The target is a GyrI-like domain-containing protein from Pseudomonadota, possibly a single domain of a longer chain. Its binding site combines helices, strands and loops, and the starting binder is a 67-residue minibinder that meets it with two helices.

Target sequence: MEVVEQGGMTVAGVLVQAPWQRLWDEVPKAWQQVFQRAPELQALQQGPFMDVSLGLVDSAYLQLVGVRLREGAAVPRGFTAVHIPAQKLLRHRHVGPAAGIADSFGAMYAWARRHGVALGDFKLDFGYLPSGDETEHELLAGLLPEVAWRSAHAG

Starting binder: MKKKTKLEEIKQKKSEINNILHSLAMSFARELFRLADIYSEEEIEEIKKEMKKEFEKRKEKLIEKFS

The two are predicted to dock like this:
């Protein structure tokens, strides 16, 4: 685990806003929409498929599943895009199936508590594959005070 | 002050619990996405029932750590 400086990025994908009990219904649909467009996204994405946990708004989680866009790439039609400013993140490499990711984030929050590092609710998870056969993820959690994300405008 | 430090600890632990449970829900959603091509709709609903039981069990264990 290490604190890193992450440069700014634009993430584009399908936005889900739902309480946790509906994530099980909505997030799989969002992934289906993203992966149906995987051939189109191949030319636009920087790195693997990913999700962004943007926070909790009125008891609903705000999730964006999709891709980090290459510099200068246009936002695909119908996708939501956000800009995430440069900021410090706690980084952890998760090796194993996606079922273990919650335990890895738990370890990140526990590590932060032990080392006097304050984490917020912002999270990044890189490493999803259309096949579902991924074996590792890059996990990142935002330090407090949180750095505001914003809607990205299509060019 | 001891009271201020205790309040900060409570807020941090609640945030930690919420983020772990959020990640668990996302992991279950990923698993359901993977299984949708393998299992029938009826089988998926049975799997969701078992996931809900596991989620509540893990939530209880996390909350218990505040006791």
């Amino acid at each position: 685990m290490e604190v890193v400086e992450q440069g700014g990025m634009t993430v584009a994908g399908v936005l889900v806003q739902a309480p946790w009990q509906r994530l099980w219904d909505e997030v799989p649909k969002a992934w289906q929409q993203v992966f149906q467009r995987a051939p189109e996204l191949q030319a636009l994405q920087q790195g693997p498929f990913m999700d962004v946990s943007l926070g909790l708004v009125d008891s609903a989680y705000l999730q964006l599943v999709g891709v980090r866009l290459r510099e200068g790439a246009a936002v695909p039609r119908g996708f939501t895009a956000v800009h995430i400013p440069a900021q410090k993140l706690l980084r952890h490499r998760h090796v194993g199936p996606a079922a273990g990711i919650a335990d890895s984030f738990g370890a990140m929050y526990a590590w932060a508590r032990r080392h006097g590092v304050a984490l917020g609710d912002f999270k990044l998870d890189f490493g999803y594959l259309p096949s579902g056969d991924e074996t590792e993820h890059e996990l990142l959690a935002g330090l407090l005070p949180e750095v505001a994300w914003r809607s990205a405008h299509a060019g | 002050m001891k009271k201020k430090t205790k309040l900060e600890e409570i807020k941090q632990k609640k945030s930690e619990i919420n983020n772990i449970l959020h990640s668990l829900a996302m992991s279950f959603a990923r698993e359901l996405f993977r299984l949708a091509d393998i299992y029938s709709e009826e089988e998926i609903e049975e799997i969701k029932k078992e996931m809900k039981k596991e989620f509540e069990k893990r939530k209880e264990k996390l909350i218990e750590k505040f006791s």

On the target, aromatic residues such as Trp20, Trp24, Trp31 and Tyr109 line the site, alongside small Ala102 and Gly106 and charged Asp121 and Lys123. All structures here are computed, and each effect on binding is a judgment from a model's rating of the interface, not a measurement. Each variant mutates the best binder so far, the incumbent, and is compared with it.

## Variant 1: E16Y and H22Y

E16Y and H22Y, both in helix 1, are predicted to destabilize the complex severely. In the incumbent, Glu16 lies against target Tyr109 and forms a salt bridge with Arg113, while His22 rests on target Tyr61 and hydrogen-bonds to Gln63 and Lys123. The variant cannot be placed reliably. A bulky tyrosine may crowd either position, but the two effects cannot be separated.

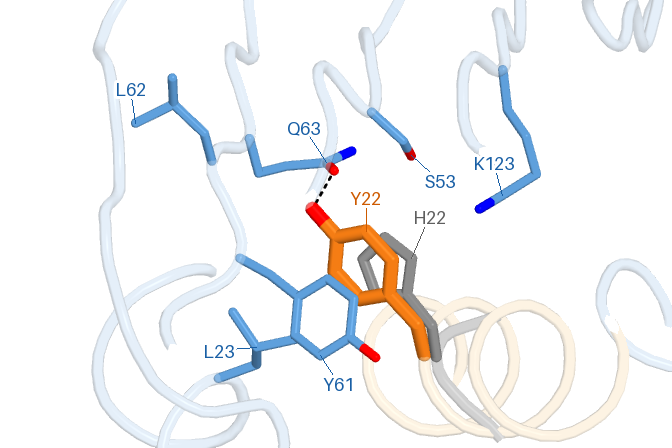
H22Y near target Tyr61, Gln63 and Lys123, with the old side chain gray, the new one orange and the target's residues blue. Throughout, dashed lines are the polar contacts of just the one model drawn; some don't hold up in repeat predictions, and the text doesn't count them.

## Variant 2: A25P and R30K

With A25P and R30K in helix 1, predicted affinity falls sharply. Binder Ala25 only grazes the target, whereas Arg30 packs against target Ala98 and Tyr128, hydrogen-bonds to the Leu129 backbone and pairs with Glu134. No dependable binding mode emerges. A mid-helix proline disrupts backbone hydrogen bonding and is the natural suspect, though it is not tested alone.

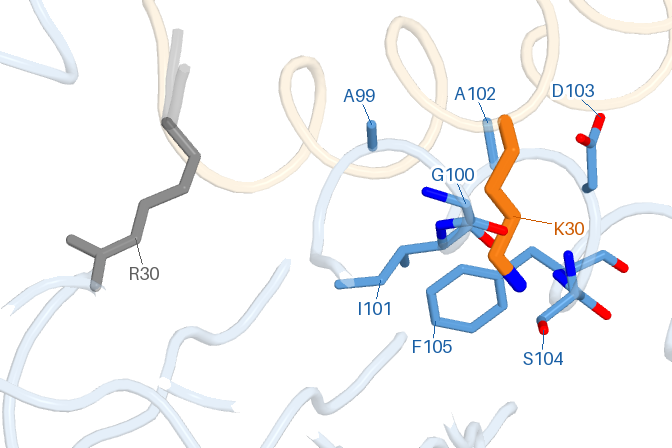
R30K, with the variant overlaid on the earlier design's pose, near target Ala99, Ala102 and Asp103.

## Variant 3: I20A and R58K

I20A in helix 1 and R58K in helix 2 lower predicted affinity. Binder Ile20 covers target Gly106, and Arg58 forms a salt bridge with target Asp103; neither replacement keeps a steady contact. Binder Glu16 also leaves target Tyr109, while new contacts appear at target Trp20, Leu23 and Tyr61. Glycine leaves room on a helix surface that alanine is probably too small to fill, although either mutation could contribute.

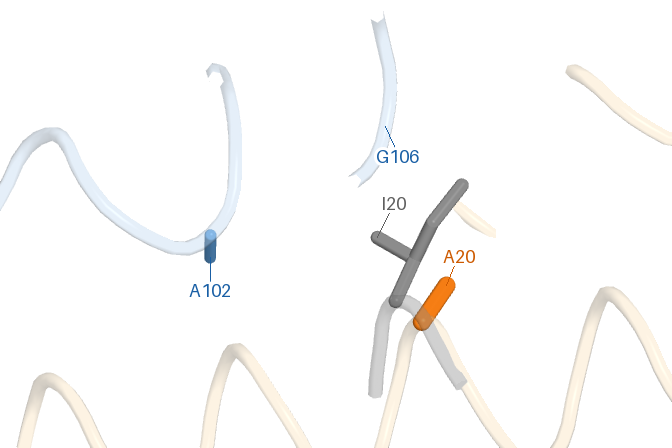
I20A beside target Ala102 and Gly106.

## Variant 4: A29K and F55R

The pair A29K and F55R is predicted to destabilize the complex heavily. Ala29 in helix 1 sits against target Val27 and Pro28, and Phe55 in helix 2 against target Trp20 and Trp24. The modelled placement becomes unreliable. Both mutations put long, charged side chains on nonpolar surface, where shedding water is likely to be costly.

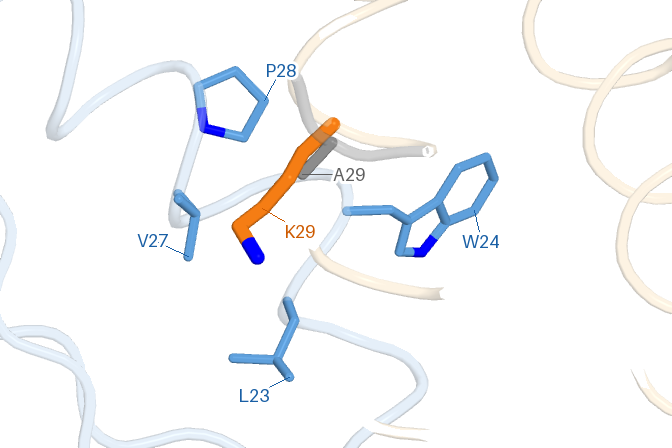
A29K near target Trp24, Val27 and Pro28.

## Variant 5: N19Y and H22N

Predicted affinity falls with N19Y and H22N in helix 1. Binder Asn19 hydrogen-bonds to target Tyr109, Asp121 and Lys123. Tyrosine trades these bonds for broad packing that extends to target Phe105 and Ala141, plus a bond to the Phe122 backbone. Binder Asn22 keeps the histidine's partners and adds target Ser53. The wider contact does not help, perhaps because the ring displaces a well-matched polar group.

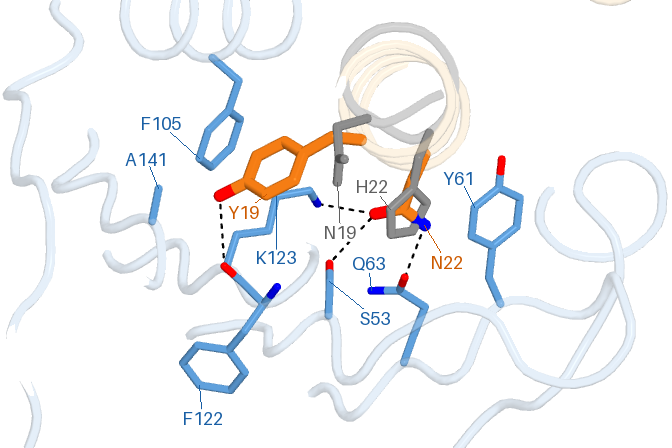
N19Y and H22N among target Ser53, Tyr61, Gln63, Phe105, Phe122 and Lys123.

## Variant 6: N19Q

N19Q alone is predicted to destabilize the complex. Binder Gln19 still hydrogen-bonds to target Asp121 and Lys123 and packs against Tyr109, but no longer bonds to that tyrosine. The amide is the same and the chain one methylene longer, suggesting that this position prefers a short side chain.

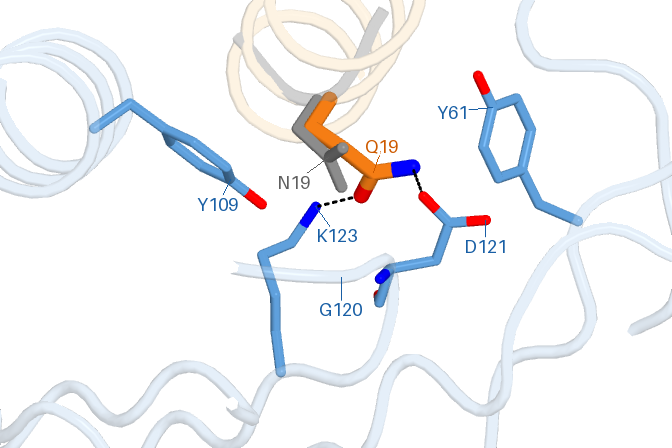
N19Q beside target Tyr109, Asp121 and Lys123.

## Variant 7: R34L

R34L, in helix 1, is predicted to stabilize the complex, and this variant becomes the incumbent. Binder Arg34 touches the target loop at Gly132 and hydrogen-bonds to its backbone; leucine keeps only the packing. Elsewhere, binder Ile20 gains contact with target Tyr109, and binder Met26 with target Asp51. A less flexible, nonpolar side chain may let the helix settle better, though the local contacts do not explain the gain.

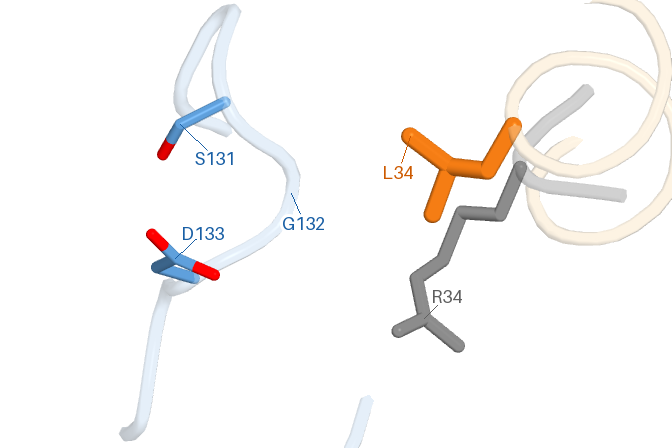
R34L beside target Ser131, Gly132 and Asp133.

## Variant 8: R58K

R58K by itself leaves predicted affinity about the same, and the incumbent stays. Lysine in helix 2 loses the salt bridge to target Asp103, so that pairing appears dispensable. This points to I20A as the likelier cause of the loss in variant 3, although the background now includes R34L.

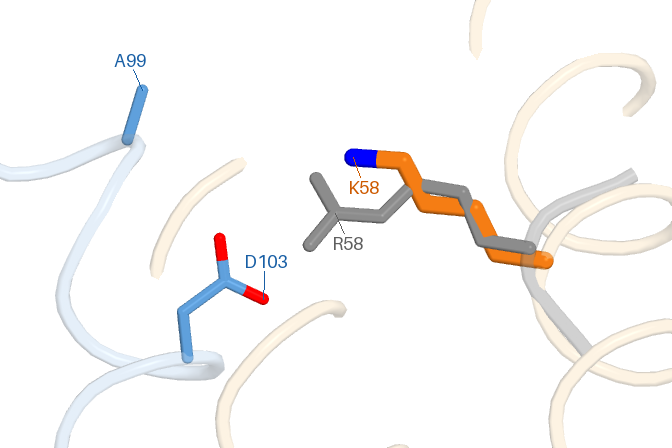
R58K near target Ala99 and Asp103.

## Variant 9: K4L

K4L has no appreciable effect on predicted affinity and is not carried forward. Position 4 lies early in the binder's first helix, where neither lysine nor leucine makes lasting contact with the target.

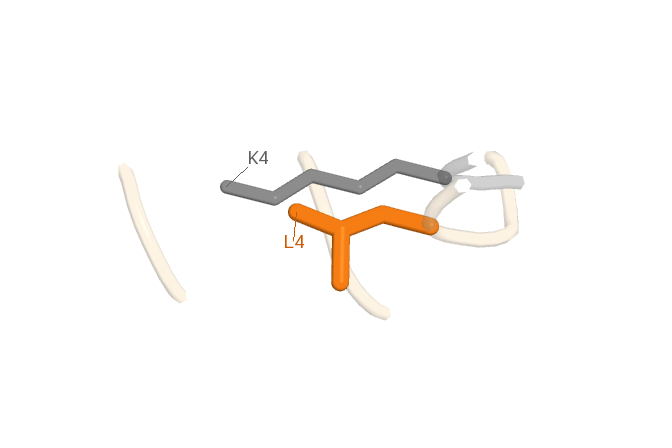
K4L, with no target residue close enough to be drawn.

## Variant 10: E16I

With E16I, predicted affinity holds level, so the incumbent keeps its glutamate. Binder Ile16 packs against target Tyr109 and Arg113 as Glu16 does, but cannot form the salt bridge. Covering these side chains seems to be enough without an opposite charge.

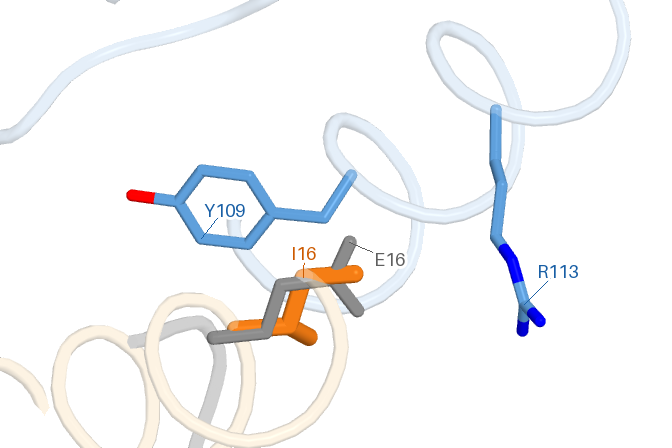
E16I against target Tyr109 and Arg113.

## Variant 11: L34I and K48R

Together, L34I in helix 1 and K48R in helix 2 are predicted to destabilize the complex. Binder Ile34 still touches target Gly132, and Arg48 keeps the salt bridge to target Asp25 while adding contact with Trp24. Binder Met26 loses target Asp51, as binder Arg30 and Glu31 gain target Ala98 and Ala99, respectively. These shifts offer no clear explanation. Isoleucine suits a helix less well than leucine, but neither mutation is isolated.

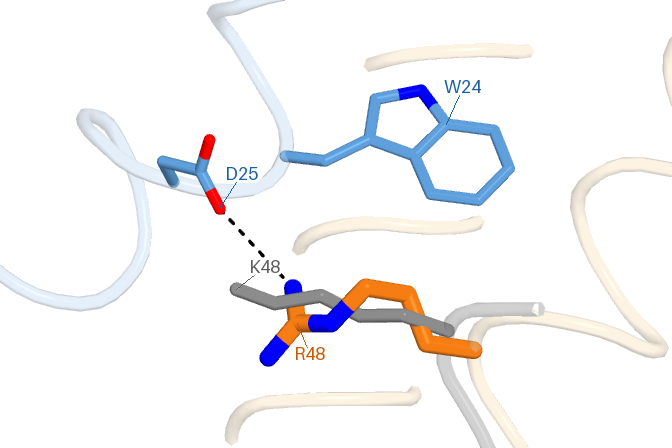
K48R near target Trp24 and Asp25.

## Variant 12: S15Q and A25V

Predicted affinity rises with S15Q and A25V in helix 1, and both join R34L in the new incumbent. Binder Ser15 scarcely reaches target Asp121, whereas glutamine packs against it and forms a hydrogen bond. Binder Ala25 only brushes target Trp20 and Leu23, whereas valine packs against both and Trp24. Meanwhile, binder Asn19 switches to a backbone hydrogen bond with target Lys123, and binder Leu32 leaves target Trp24. Each mutation plausibly closes a gap, and the credit belongs to the pair.

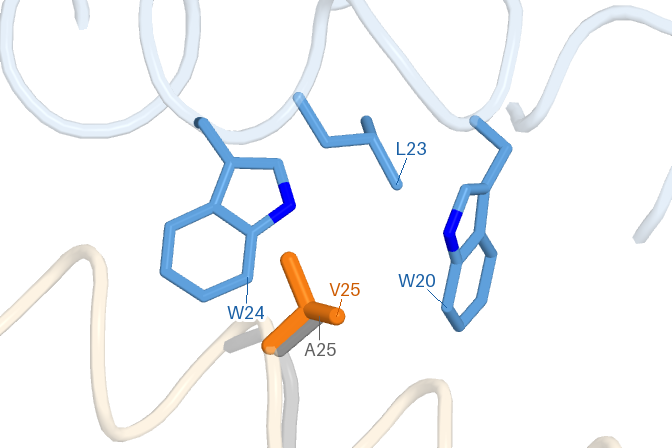
A25V against target Trp20, Leu23 and Trp24.

## Variant 13: N19D

N19D leaves the predicted stability of the complex essentially unchanged and is not kept. Binder Asp19 forms a salt bridge with target Lys123 and a hydrogen bond with Tyr109, but sits close to the like charge of Asp121. Binder Gln15 and Ile20 also lose some packing. Gains and losses may cancel, and the tolerance of an asparagine-sized residue supports a preference for short side chains here.

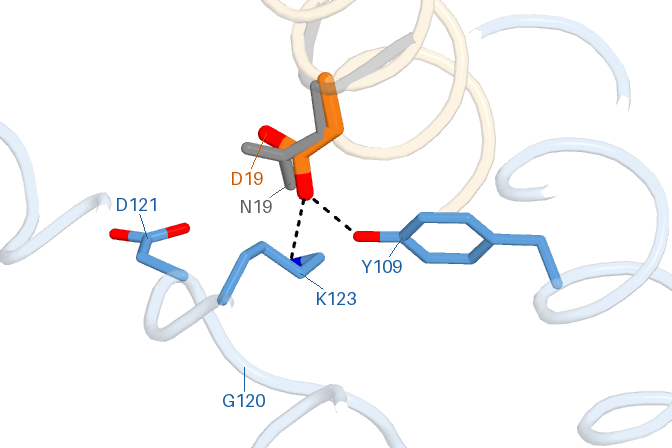
N19D among target Tyr109, Asp121 and Lys123.

## Variant 14: V25I and F28L

Combining V25I and F28L in helix 1 barely moves predicted affinity, and the incumbent stands. Binder Ile25 meets the same target residues as valine, Trp20, Leu23 and Trp24, and Leu28 takes over the phenylalanine's contact with Trp24. Binder Arg30 gains contact with target Trp31. The tryptophan patch appears to accept more than one nonpolar shape.

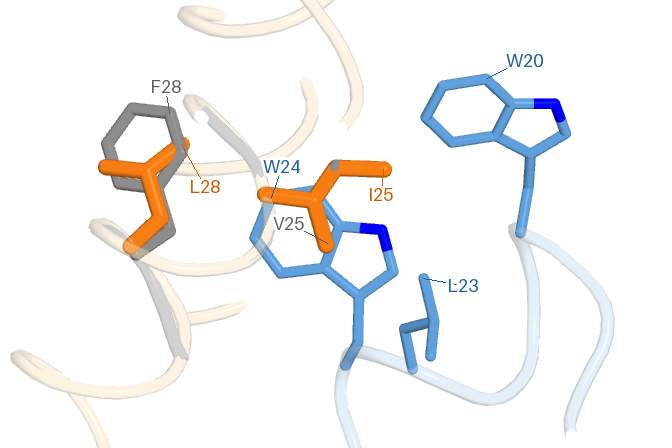
V25I and F28L beside target Trp20, Leu23 and Trp24.

## Variant 15: V25Q and R30Q

V25Q and R30Q, both in helix 1, are predicted neither to stabilize nor to destabilize the complex, and are not retained. Binder Gln25 preserves the valine's packing and hydrogen-bonds to the backbone of target Trp20. Binder Gln30 packs against target Trp31 and Tyr128, giving up the arginine's contact with Phe35 and its bonds to Leu129 and Glu134. Unless the mutations offset each other, those bonds are not essential, which strengthens the suspicion of proline in variant 2.

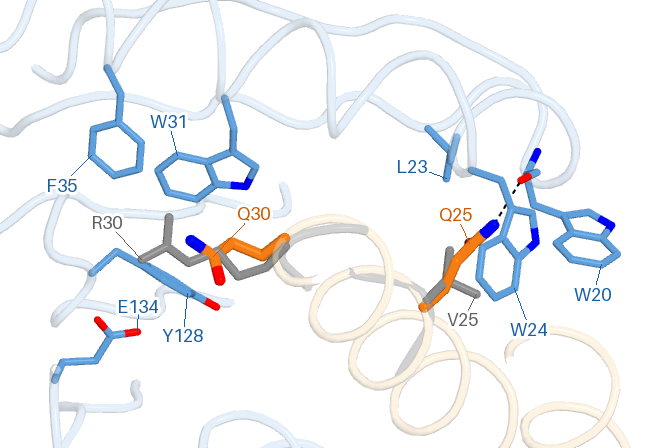
R30Q and V25Q with target Trp20, Leu23, Trp24, Trp31, Tyr128 and Glu134.

## Variant 16: H22I

Predicted affinity is much the same with H22I, so histidine stays. Binder Ile22 keeps the packing against target Tyr61 but loses the hydrogen bond to Gln63, while binder Asn18 gains one to Tyr61. Position 22 apparently need not be polar.

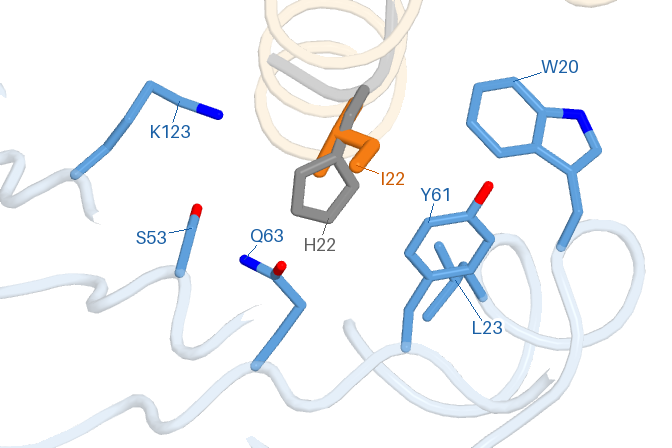
H22I near target Ser53, Tyr61, Gln63 and Lys123.

## Variant 17: E16Q and F33Y

E16Q with F33Y, both in helix 1, produces no clear change in predicted affinity, and neither is adopted. Binder Gln16 replaces the salt bridge to target Arg113 with a hydrogen bond, again suggesting that the charge is optional. Binder Tyr33 packs against target Pro28, Trp31, Gln32 and Phe35 just as phenylalanine does, and its hydroxyl finds no partner on the target. Binder Phe66 also gains contact with target Arg113.

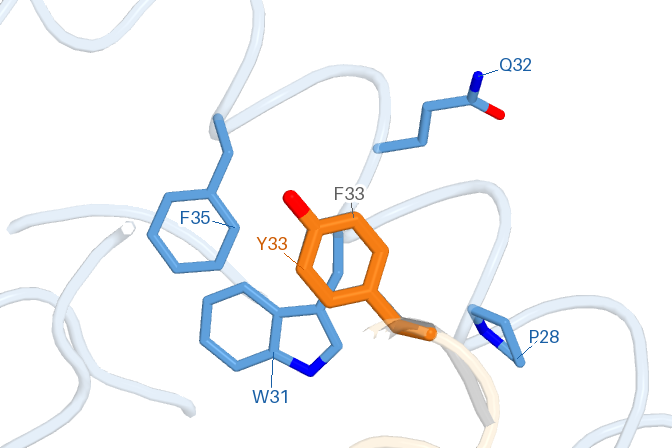
F33Y against target Pro28, Trp31, Gln32 and Phe35.

## Variant 18: F33H

F33H is predicted to leave the complex about as stable as the incumbent, which is kept. Binder His33, though smaller and more polar, retains the contacts with target Pro28, Trp31, Gln32 and Phe35. A flat ring may be what matters here, but no nonaromatic residue is tested.

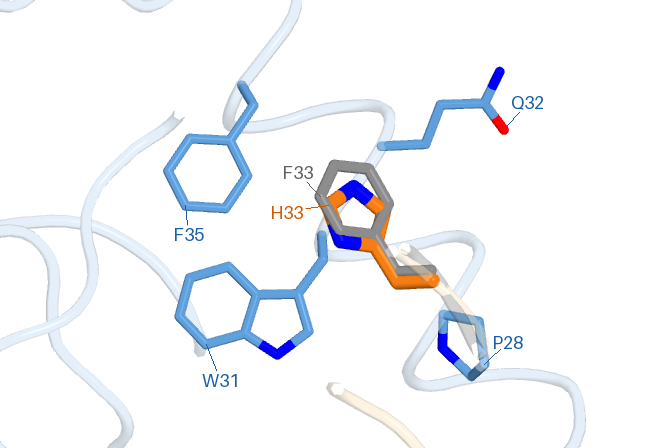
F33H against target Pro28, Trp31, Gln32 and Phe35.

## Variant 19: L21K and L24K

With L21K and L24K in helix 1, predicted affinity falls. Binder Leu21 packs against target Trp20, a contact lysine fails to hold. Binder Lys24 stays on target Ala102 and adds a hydrogen bond to the Ala99 backbone, but binder Ile20 loses its own contact with Ala102. As in variant 4, charged side chains seem to be poor substitutes on nonpolar surface, though either mutation could be responsible.

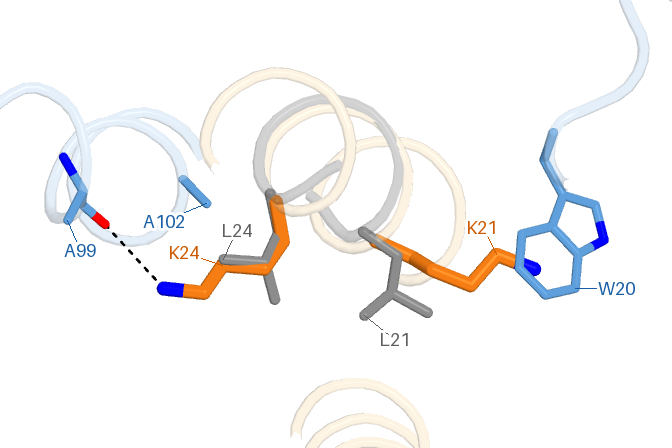
L24K and L21K near target Trp20, Ala99 and Ala102.

## The best design and what the target wants

The best design is variant 12, carrying S15Q, A25V and R34L. Its modelled interface is confident, and its predicted affinity is far above that of the starting binder.

Final binder: MKKKTKLEEIKQKKQEINNILHSLVMSFARELFLLADIYSEEEIEEIKKEMKKEFEKRKEKLIEKFS

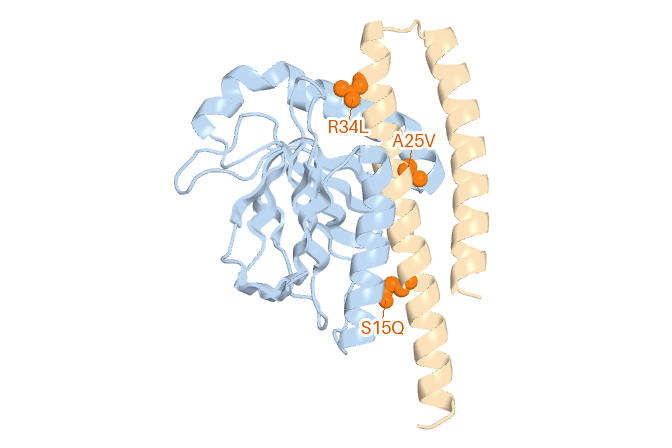
The whole final complex, with the target pale blue, the binder pale orange and the side chains that differ from the start as orange spheres.

The predictions favor an unbroken first helix that covers the target's nonpolar surface. Binder Ile20 and Leu24 cover the area around target Ala102 and Gly106, and Ala29 fits against target Val27 and Pro28. Binder Leu21, Val25 and Phe28, joined by Met51 and Phe55 from helix 2, surround target Trp20 and Trp24. Position 25 seems to benefit from more reach than alanine, with valine, isoleucine and glutamine all accommodated. Each ring tried at 33 fits against target Trp31 and Phe35, and leucine is favored over arginine at 34.

Near target Asp121 and Lys123, the predictions favor a short polar residue at binder position 19 and, alongside Val25, glutamine at 15. Position 22 accepts histidine or isoleucine against target Tyr61. The salt bridges from binder positions 16, 30 and 58 appear replaceable.

The clearest single change to avoid is lengthening Asn19 to glutamine. Paired mutations also argue against proline at 25, shrinking Ile20, tyrosines at 16 and 22, L34I with K48R, and lysine or arginine at the nonpolar positions 21, 24, 29 and 55.